# Designing a minibinder for a TNase-like protein

The target is a TNase-like domain-containing protein from Actinomycetota.

Target sequence: MRMPSRTPLAIVVAATLTAACSSGSSRGPPSSSPLVPVTKVTDGDTIHVTYLGVDERVRLIGIDTPEVPWYGGKGECYGVEAGLYARSRLSAKTVRLSFDQAHRDRYGRLLAYVYLGGELFNLTLVRLGYATSDAVPPDTAMAPKFSAAEREARAAGRGLWSACPAAGG

Starting binder sequence: MSKEYYPKLIEEDFGKYRILLFLIKSKDKNGEEVKRWIAFAVDSDGELSDYLFGDPNISAEEFIEKFKKKLQ

The two are predicted to dock like this:
Amino acid sequence: MRMPSRTPLAIVVAATLTAACSSGSSRGPPSSSPLVPVTKVTDGDTIHVTYLGVDERVRLIGIDTPEVPWYGGKGECYGVEAGLYARSRLSAKTVRLSFDQAHRDRYGRLLAYVYLGGELFNLTLVRLGYATSDAVPPDTAMAPKFSAAEREARAAGRGLWSACPAAGG
Amino acid sequence: MSKEYYPKLIEEDFGKYRILLFLIKSKDKNGEEVKRWIAFAVDSDGELSDYLFGDPNISAEEFIEKFKKKLQ
């Protein structure tokens, strides 16, 4: 009764070859989410999504919308308009999140560029005069694009740039 | 940064809603000042349920009654 003890457990090593193929497809963009449902639009630059089974607050980075007044705060010029626009476009939709350098702020919000279909919604808000550009390091990958859109919106008198006396400077 | 805010002019209960009224000041395409009523209905969960813009040439009381009809 002899047992050749040469069981080739080395066959388990084949699993190491599957990890090498996935890294080559990255082209340097920020990481992104799958499509996620929008569950709430708080204001023009803050939404909620279901992300990985969790309710997440999302801050639309690189931009700043005026504050809305309906949560008991004061509100700012064009905040109602920006908040209602974002609500009309994003409520009950799915979006893709794209992240820059910092994925979360100190309050735990996801910091993201928000895509509605192929549309970068952060940019749309600036282009239409619902938001100003607001570059906050380290999340500045889109800052040149947002700054250019802001200049265009200001020159065309869009949204807050014509409606708000203090905004124009 | 914008420094303006819109003080709340009216806050009252109406059924399951809390109604808020503001006077919003902005500029039109020609740079002329435009004023509008905006009323909000906030439900018991604190969520915005409905809203209405209005001509400030009607009184705040008349506008709120119009909004209450819309909520029914």
């Amino acid at each position: 009764m002899r047992m050749p003890s040469r069981t080739p457990l080395a066959i388990v090593v084949a699993a190491t070859l599957t990890a090498a193929c996935s890294s080559g497809s990255s082209r340097g963009p920020p990481s992104s989410s799958p499509l996620v449902p929008v569950t709430k639009v708080t204001d023009g630059d803050t939404i909620h999504v279901t992300y990985l089974g969790v309710d997440e607050r999302v801050r639309l980075i690189g931009i700043d919308t005026p504050e809305v007044p309906w949560y008991g705060g004061k509100g700012e010029c064009y905040g109602v308009e920006a908040g209602l626009y974002a609500r009309s476009r994003l409520s009950a939709k799915t979006v893709r999140l794209s992240f820059d350098q910092a994925h979360r702020d100190r309050y735990g919000r996801l910091l993201a560029y928000v895509y509605l279909g192929g549309e970068l919604f952060n940019l749309t808000l600036v282009r239409l005069g619902y938001a100003t550009s607001d570059a906050v390091p380290p999340d500045t990958a889109m800052a040149p694009k947002f700054s250019a859109a802001e200049r265009e919106a200001r020159a065309a008198g869009r949204g807050l740039w014509s409606a708000c006396p203090a905004a124009g400077g | 940064m914008s420094k303006e805010y819109y003080p709340k002019l009216i806050e009252e209960d109406f059924g399951k809603y809390r109604i808020l009224l503001f006077l919003i000041k902005s500029k039109d395409k020609n740079g002329e000042e435009v004023k509008r009523w905006i009323a909000f209905a906030v439900d018991s969960d604190g969520e915005l349920s409905d809203y209405l813009f209005g001509d400030p040439n009607i009184s705040a009381e008349e506008f709120i009654e119009k909004f209450k009809k819309k909520l029914q």

Nothing here is measured in a laboratory; all structures and effects on binding are computed predictions.

1. What does E4L/I24F in the binder do to binding? Nothing notable; predicted binding holds steady. In a binder loop, E4 only grazes the target, whereas L4 rests against target P165 and forms a backbone hydrogen bond with C77. On the binder's second strand, F24 keeps isoleucine's contact with target V80 and also reaches E81. These additions bring no net gain, so the starting design remains the parent sequence.

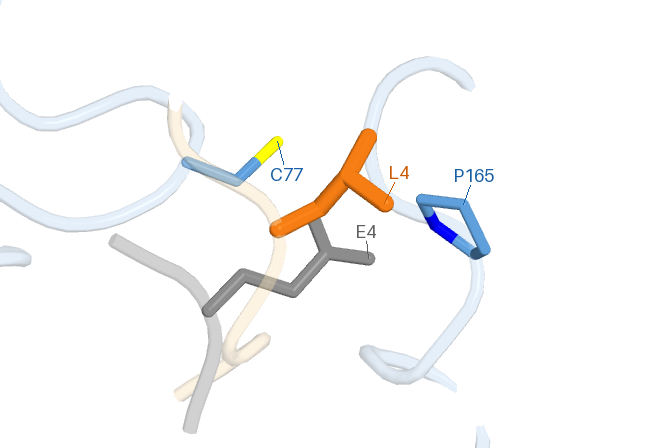
E4L beside target C77 and P165, with the old side chain gray, the new one orange and target residues blue. In every panel, a dashed line is a polar contact in that particular model; some don't hold up in repeat predictions, and the text doesn't count them.

2. In which direction does I24V push binding? Nowhere; the prediction stays about where it was. Valine, one carbon smaller, gives up the contact with target V80 and merely brushes E81. That contact appears to matter little by itself, and the parent sequence keeps I24.

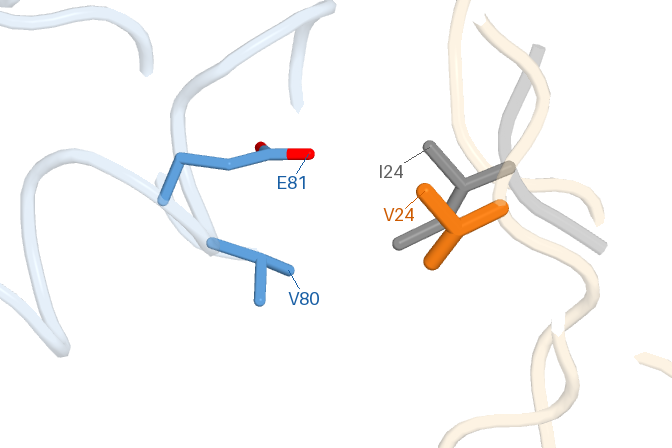
I24V with target V80 and E81.

3. What consequence does Y5W/S26R have for binding? Binding is predicted to become stronger. Binder loop residue Y5 lies against target K74, while the broader W5 meets E76, C77 and P165. On the second strand, S26 has no lasting contact, but the long, positive R26 reaches target C77 and forms a salt bridge with E81. Binder Y6 also gains hydrogen bonds to the target backbone at E76 and G79. Either change could be responsible, and both enter the parent sequence.

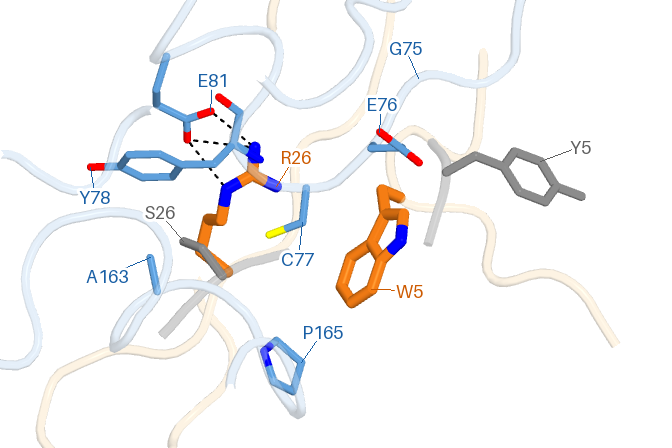
Y5W/S26R among target residues including E76, C77, E81 and P165.

4. What's the binding verdict on K16E? Indifferent: no real change is predicted. Neither lysine nor glutamate at this binder loop position stays in touch with the target, which probably explains why reversing the charge matters so little. The change is not kept.

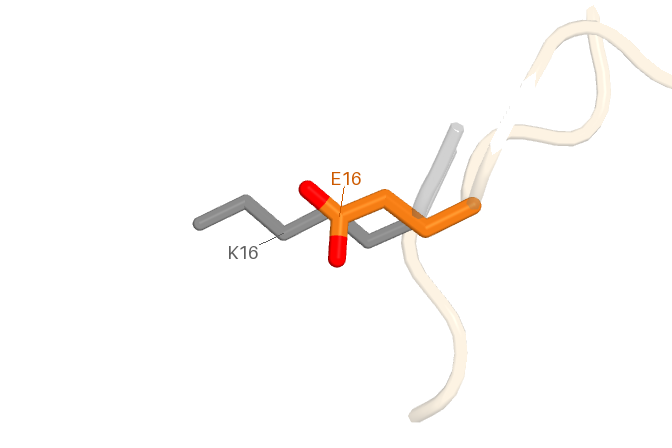
K16E, with no target residue near enough to draw.

5. Is E47D/L48D a help, a hindrance, or neither? A hindrance, the model predicts. Binder loop residue L48 lies against target W70 and R87; D48 instead forms a hydrogen bond with Y71 and a salt bridge with R87. Binder D47 stays beside target K40 and pairs with its charge. However, the binder shifts, and its R26 loses the salt bridge to target E81. The new polar contacts may not repay that loss and the lost leucine packing. Neither change is kept.

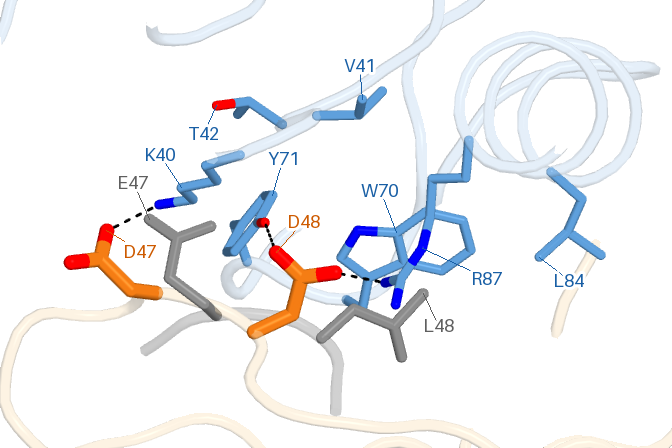
E47D/L48D with target residues including K40, W70, Y71 and R87.

6. What does R26I do to binding? It weakens predicted binding. Arginine touches target C77 and pairs with E81, whereas isoleucine is short, branched and uncharged. The variant cannot be placed reliably on the target, so blaming the missing salt bridge is an inference. The parent sequence keeps R26.

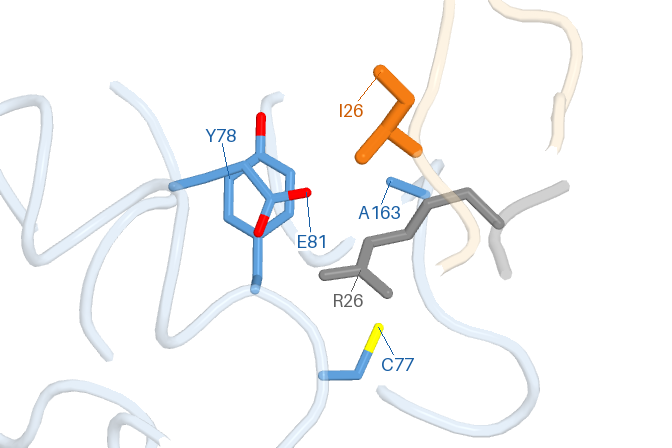
R26I laid onto the earlier design's pose, near target C77, Y78, E81 and A163.

7. In which direction does R26W/Y51K push binding? Steeply downward, in the prediction. Tryptophan cannot replace arginine's charge opposite target E81, and lysine on the binder's fourth strand puts a charge where a ring lay against target L84. Either could hurt, but no dependable bound arrangement emerges to inspect. Both are dropped.

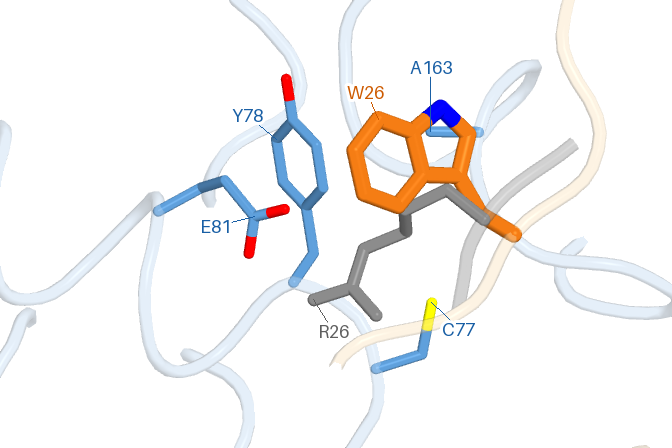
R26W superimposed on the earlier design's pose, with target C77, Y78, E81 and A163.

8. What consequence does Y6T/F40N have for binding? Computed binding becomes much weaker. Binder Y6 nestles against target P69, G75, E76 and V80 and hydrogen bonds to the nearby backbone. On the binder's third strand, F40 covers target W70 and V80. Small polar side chains probably cannot fill the space of these rings, though the variant's placement is uncertain and the two effects cannot be separated. The parent sequence stands.

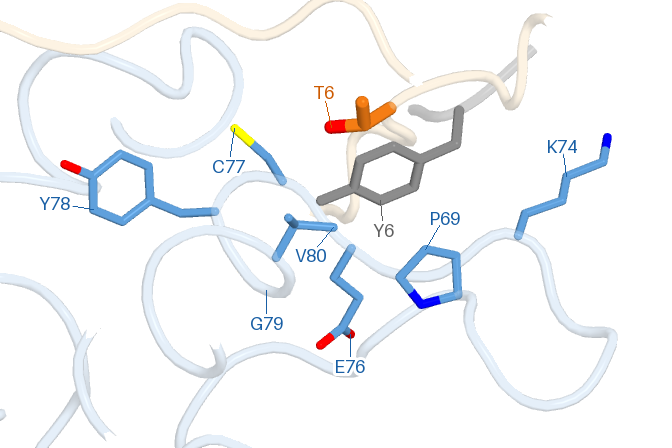
Y6T with target residues including P69, E76, G79 and V80.

9. What's the binding verdict on Y6F/R26E? Unfavorable: far weaker binding is expected. Phenylalanine keeps the ring of binder Y6 but lacks its hydrogen-bonding hydroxyl. Glutamate puts a negative charge where binder R26 paired with the negative target E81. Repulsion and lost hydrogen bonding are both plausible, but no trustworthy complex is available to check. Neither change is carried forward.

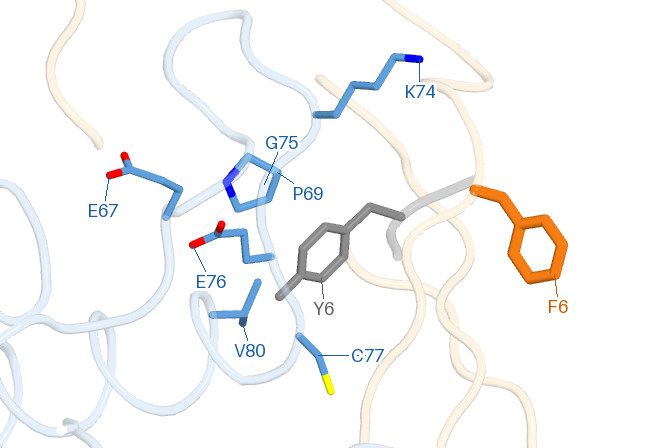
Y6F laid onto the earlier design's pose, near target residues including P69, G75, E76 and V80.

10. Does N57D help binding, hinder it, or neither? Neither, really, according to the model. This binder loop position makes no persistent target contact as asparagine or aspartate, so the added charge seems to have nothing to act on. The parent sequence retains N57.

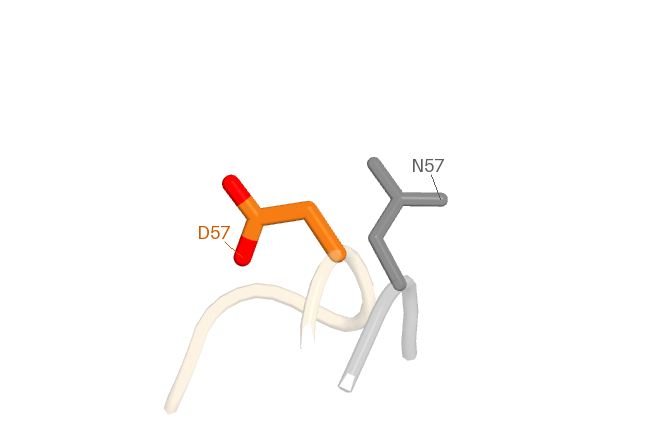
N57D, with no target residue close enough to show.

11. What does Y51M do to binding? It weakens modelled binding. The tyrosine lies against target L84, and with methionine the binder's position becomes uncertain. Methionine is hydrophobic but flexible, which suggests that a broad, rigid ring suits this spot better. Y51 stays in the binder.

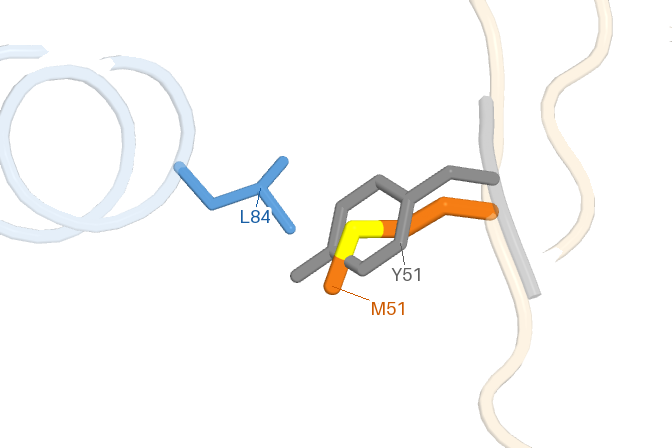
Y51M beside target L84.

12. In which direction does K3H/V42E push binding? Downward, by prediction. Binder K3, in a loop, only skims target P165, and binder V42, on the third strand, only skims target W70. Such faint contacts do not explain the decline, and the variant has no reliable placement. Both changes are set aside.

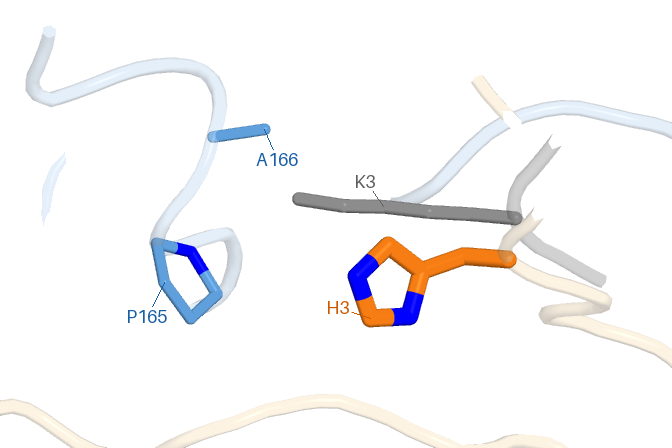
K3H near target P165 and A166.

13. What consequence does W5F/L48D have for binding? Binding is expected to become much weaker. Phenylalanine offers less surface than tryptophan to target E76, C77 and P165, while aspartate removes the leucine that lies against target W70 and R87. The new contacts cannot be determined. L48D also appears in round 5, which casts suspicion on it, but neither round isolates it. The parent sequence is unchanged.

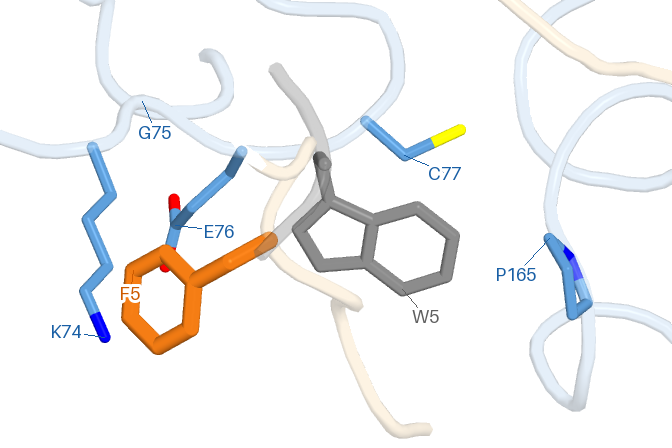
W5F with target K74, G75, E76, C77 and P165.

14. What's the binding verdict on F40Q/L48M? Unfavorable: predicted binding falls sharply. Both original binder residues touch target W70. Glutamine replaces a nonpolar ring with a polar amide, while methionine is a milder substitute for leucine. Poorer hydrophobic cover of W70 is a reasonable guess, but the complex is too uncertain to confirm it, and neither change is tested alone. Both are discarded.

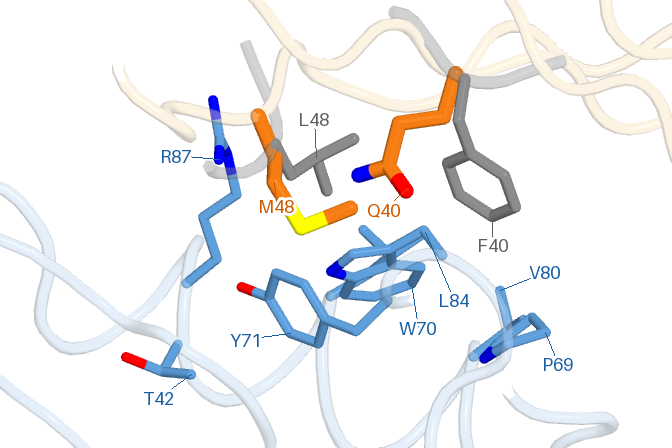
F40Q/L48M laid onto the earlier design's pose, with target residues including W70, V80, L84 and R87.

15. Is L20W a help, a hindrance, or neither? A help, the model predicts. On the binder's second strand, L20 touches target W70, yet W20 has no consistent target contact. The contacts therefore do not explain the gain; an effect on the binder's own packing is only a possibility. L20W joins the parent sequence.

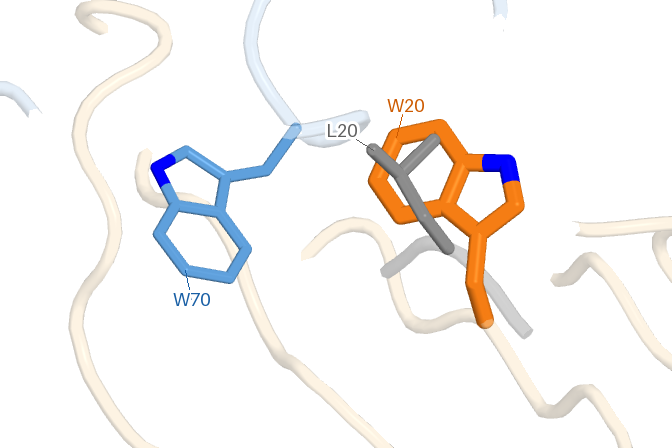
L20W near target W70.

16. What does R26I/I38V do to binding? It greatly weakens predicted binding. Binder R26 now touches target C77 and A163 and pairs with E81, whereas I26 only brushes E81. On the third strand, binder I38 grazes target V80 and L84, and V38 grazes just L84. The loss of arginine fits round 6, though the smaller valine may contribute. Neither change is kept.

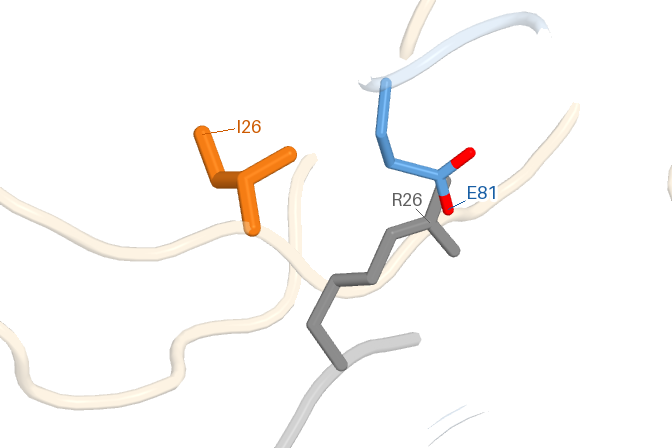
R26I near target E81, with the old binder laid onto the new pose.

17. In which direction does L48E push binding? Downward, in the model. Glutamate touches target K40, hydrogen bonds to Y71 and forms a salt bridge with R87, but leucine's contact with W70 disappears and the binder sits differently. This single change suggests that nonpolar packing is worth more here than charge pairing, consistent with both L48D rounds. The binder keeps L48.

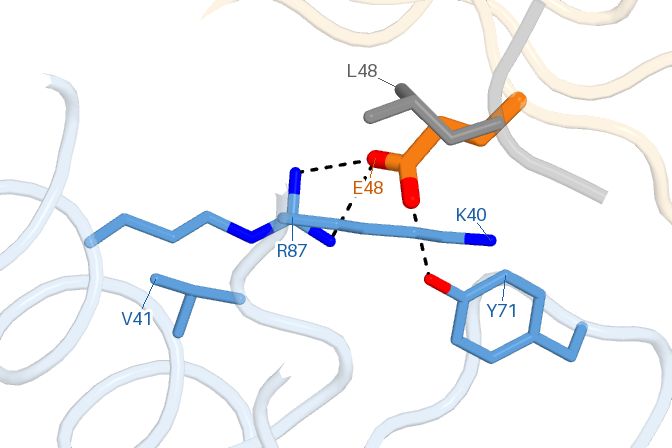
L48E with target K40, V41, Y71 and R87, the old binder laid onto the new pose.

18. What consequence does I38F have for binding? Predicted binding becomes much stronger. Where isoleucine scarcely reaches target V80 and L84, phenylalanine presses against both and against W70, probably filling spare room over this hydrophobic patch. Nearby contacts also rearrange: binder W5 and Y6 meet target K74, and binder P7 meets target P69, while W5 leaves target C77 and Y6 leaves target P69 and G75. I38F is kept.

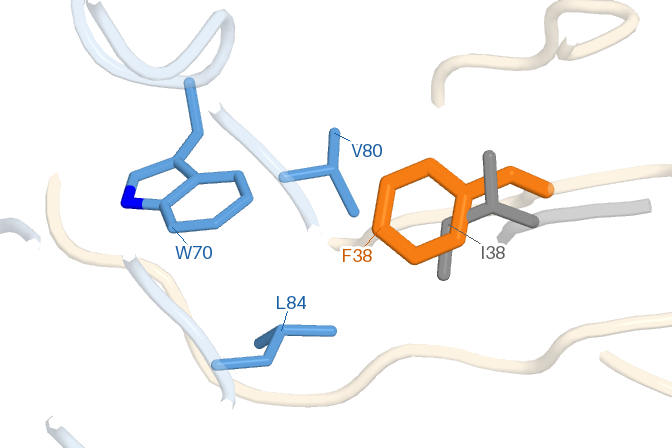
I38F with target W70, V80 and L84.

The best design overall carries Y5W/L20W/S26R/I38F. It has a confidently modelled interface and is predicted to bind far better than the starting design.

Final binder sequence: MSKEWYPKLIEEDFGKYRIWLFLIKRKDKNGEEVKRWFAFAVDSDGELSDYLFGDPNISAEEFIEKFKKKLQ

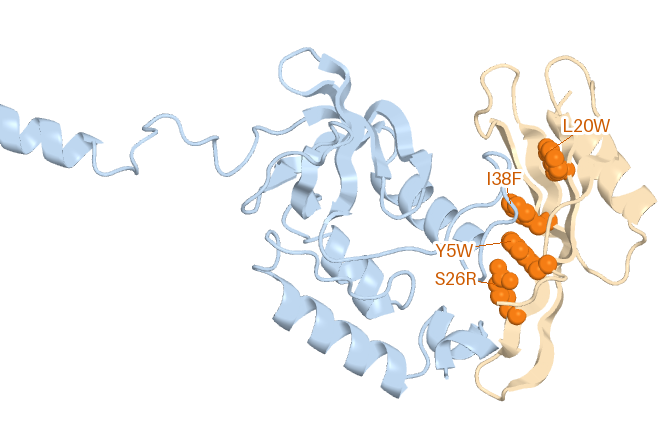
The whole final complex, with the target pale blue, the binder pale orange and side chains that differ from the start as orange spheres.

What does this target want from a binder? The predictions favor aromatic side chains over the hydrophobic surface formed by target P69, W70, V80 and L84. Binder F38 has the clearest support, and Y51 does better than methionine, while F22, F40 and F53 complete the cover. At binder position 48, they favor leucine against target W70 and R87. Tryptophan is also preferred at binder position 20, for reasons the contacts do not reveal.

Around that core, the predictions favor a long, positive side chain at binder position 26, where arginine pairs with target E81, as binder R36 also does. Aromatic W5 and Y6 in the binder appear to suit the target loop around K74, although the evidence for them comes only from paired changes.

The predictions argue against replacing binder R26 with a hydrophobic or acidic residue, putting an acid at position 48 even when it gains a salt bridge, and trading interface rings for smaller polar side chains. Charge changes at binder positions 16 and 57, away from the target, offer no predicted benefit.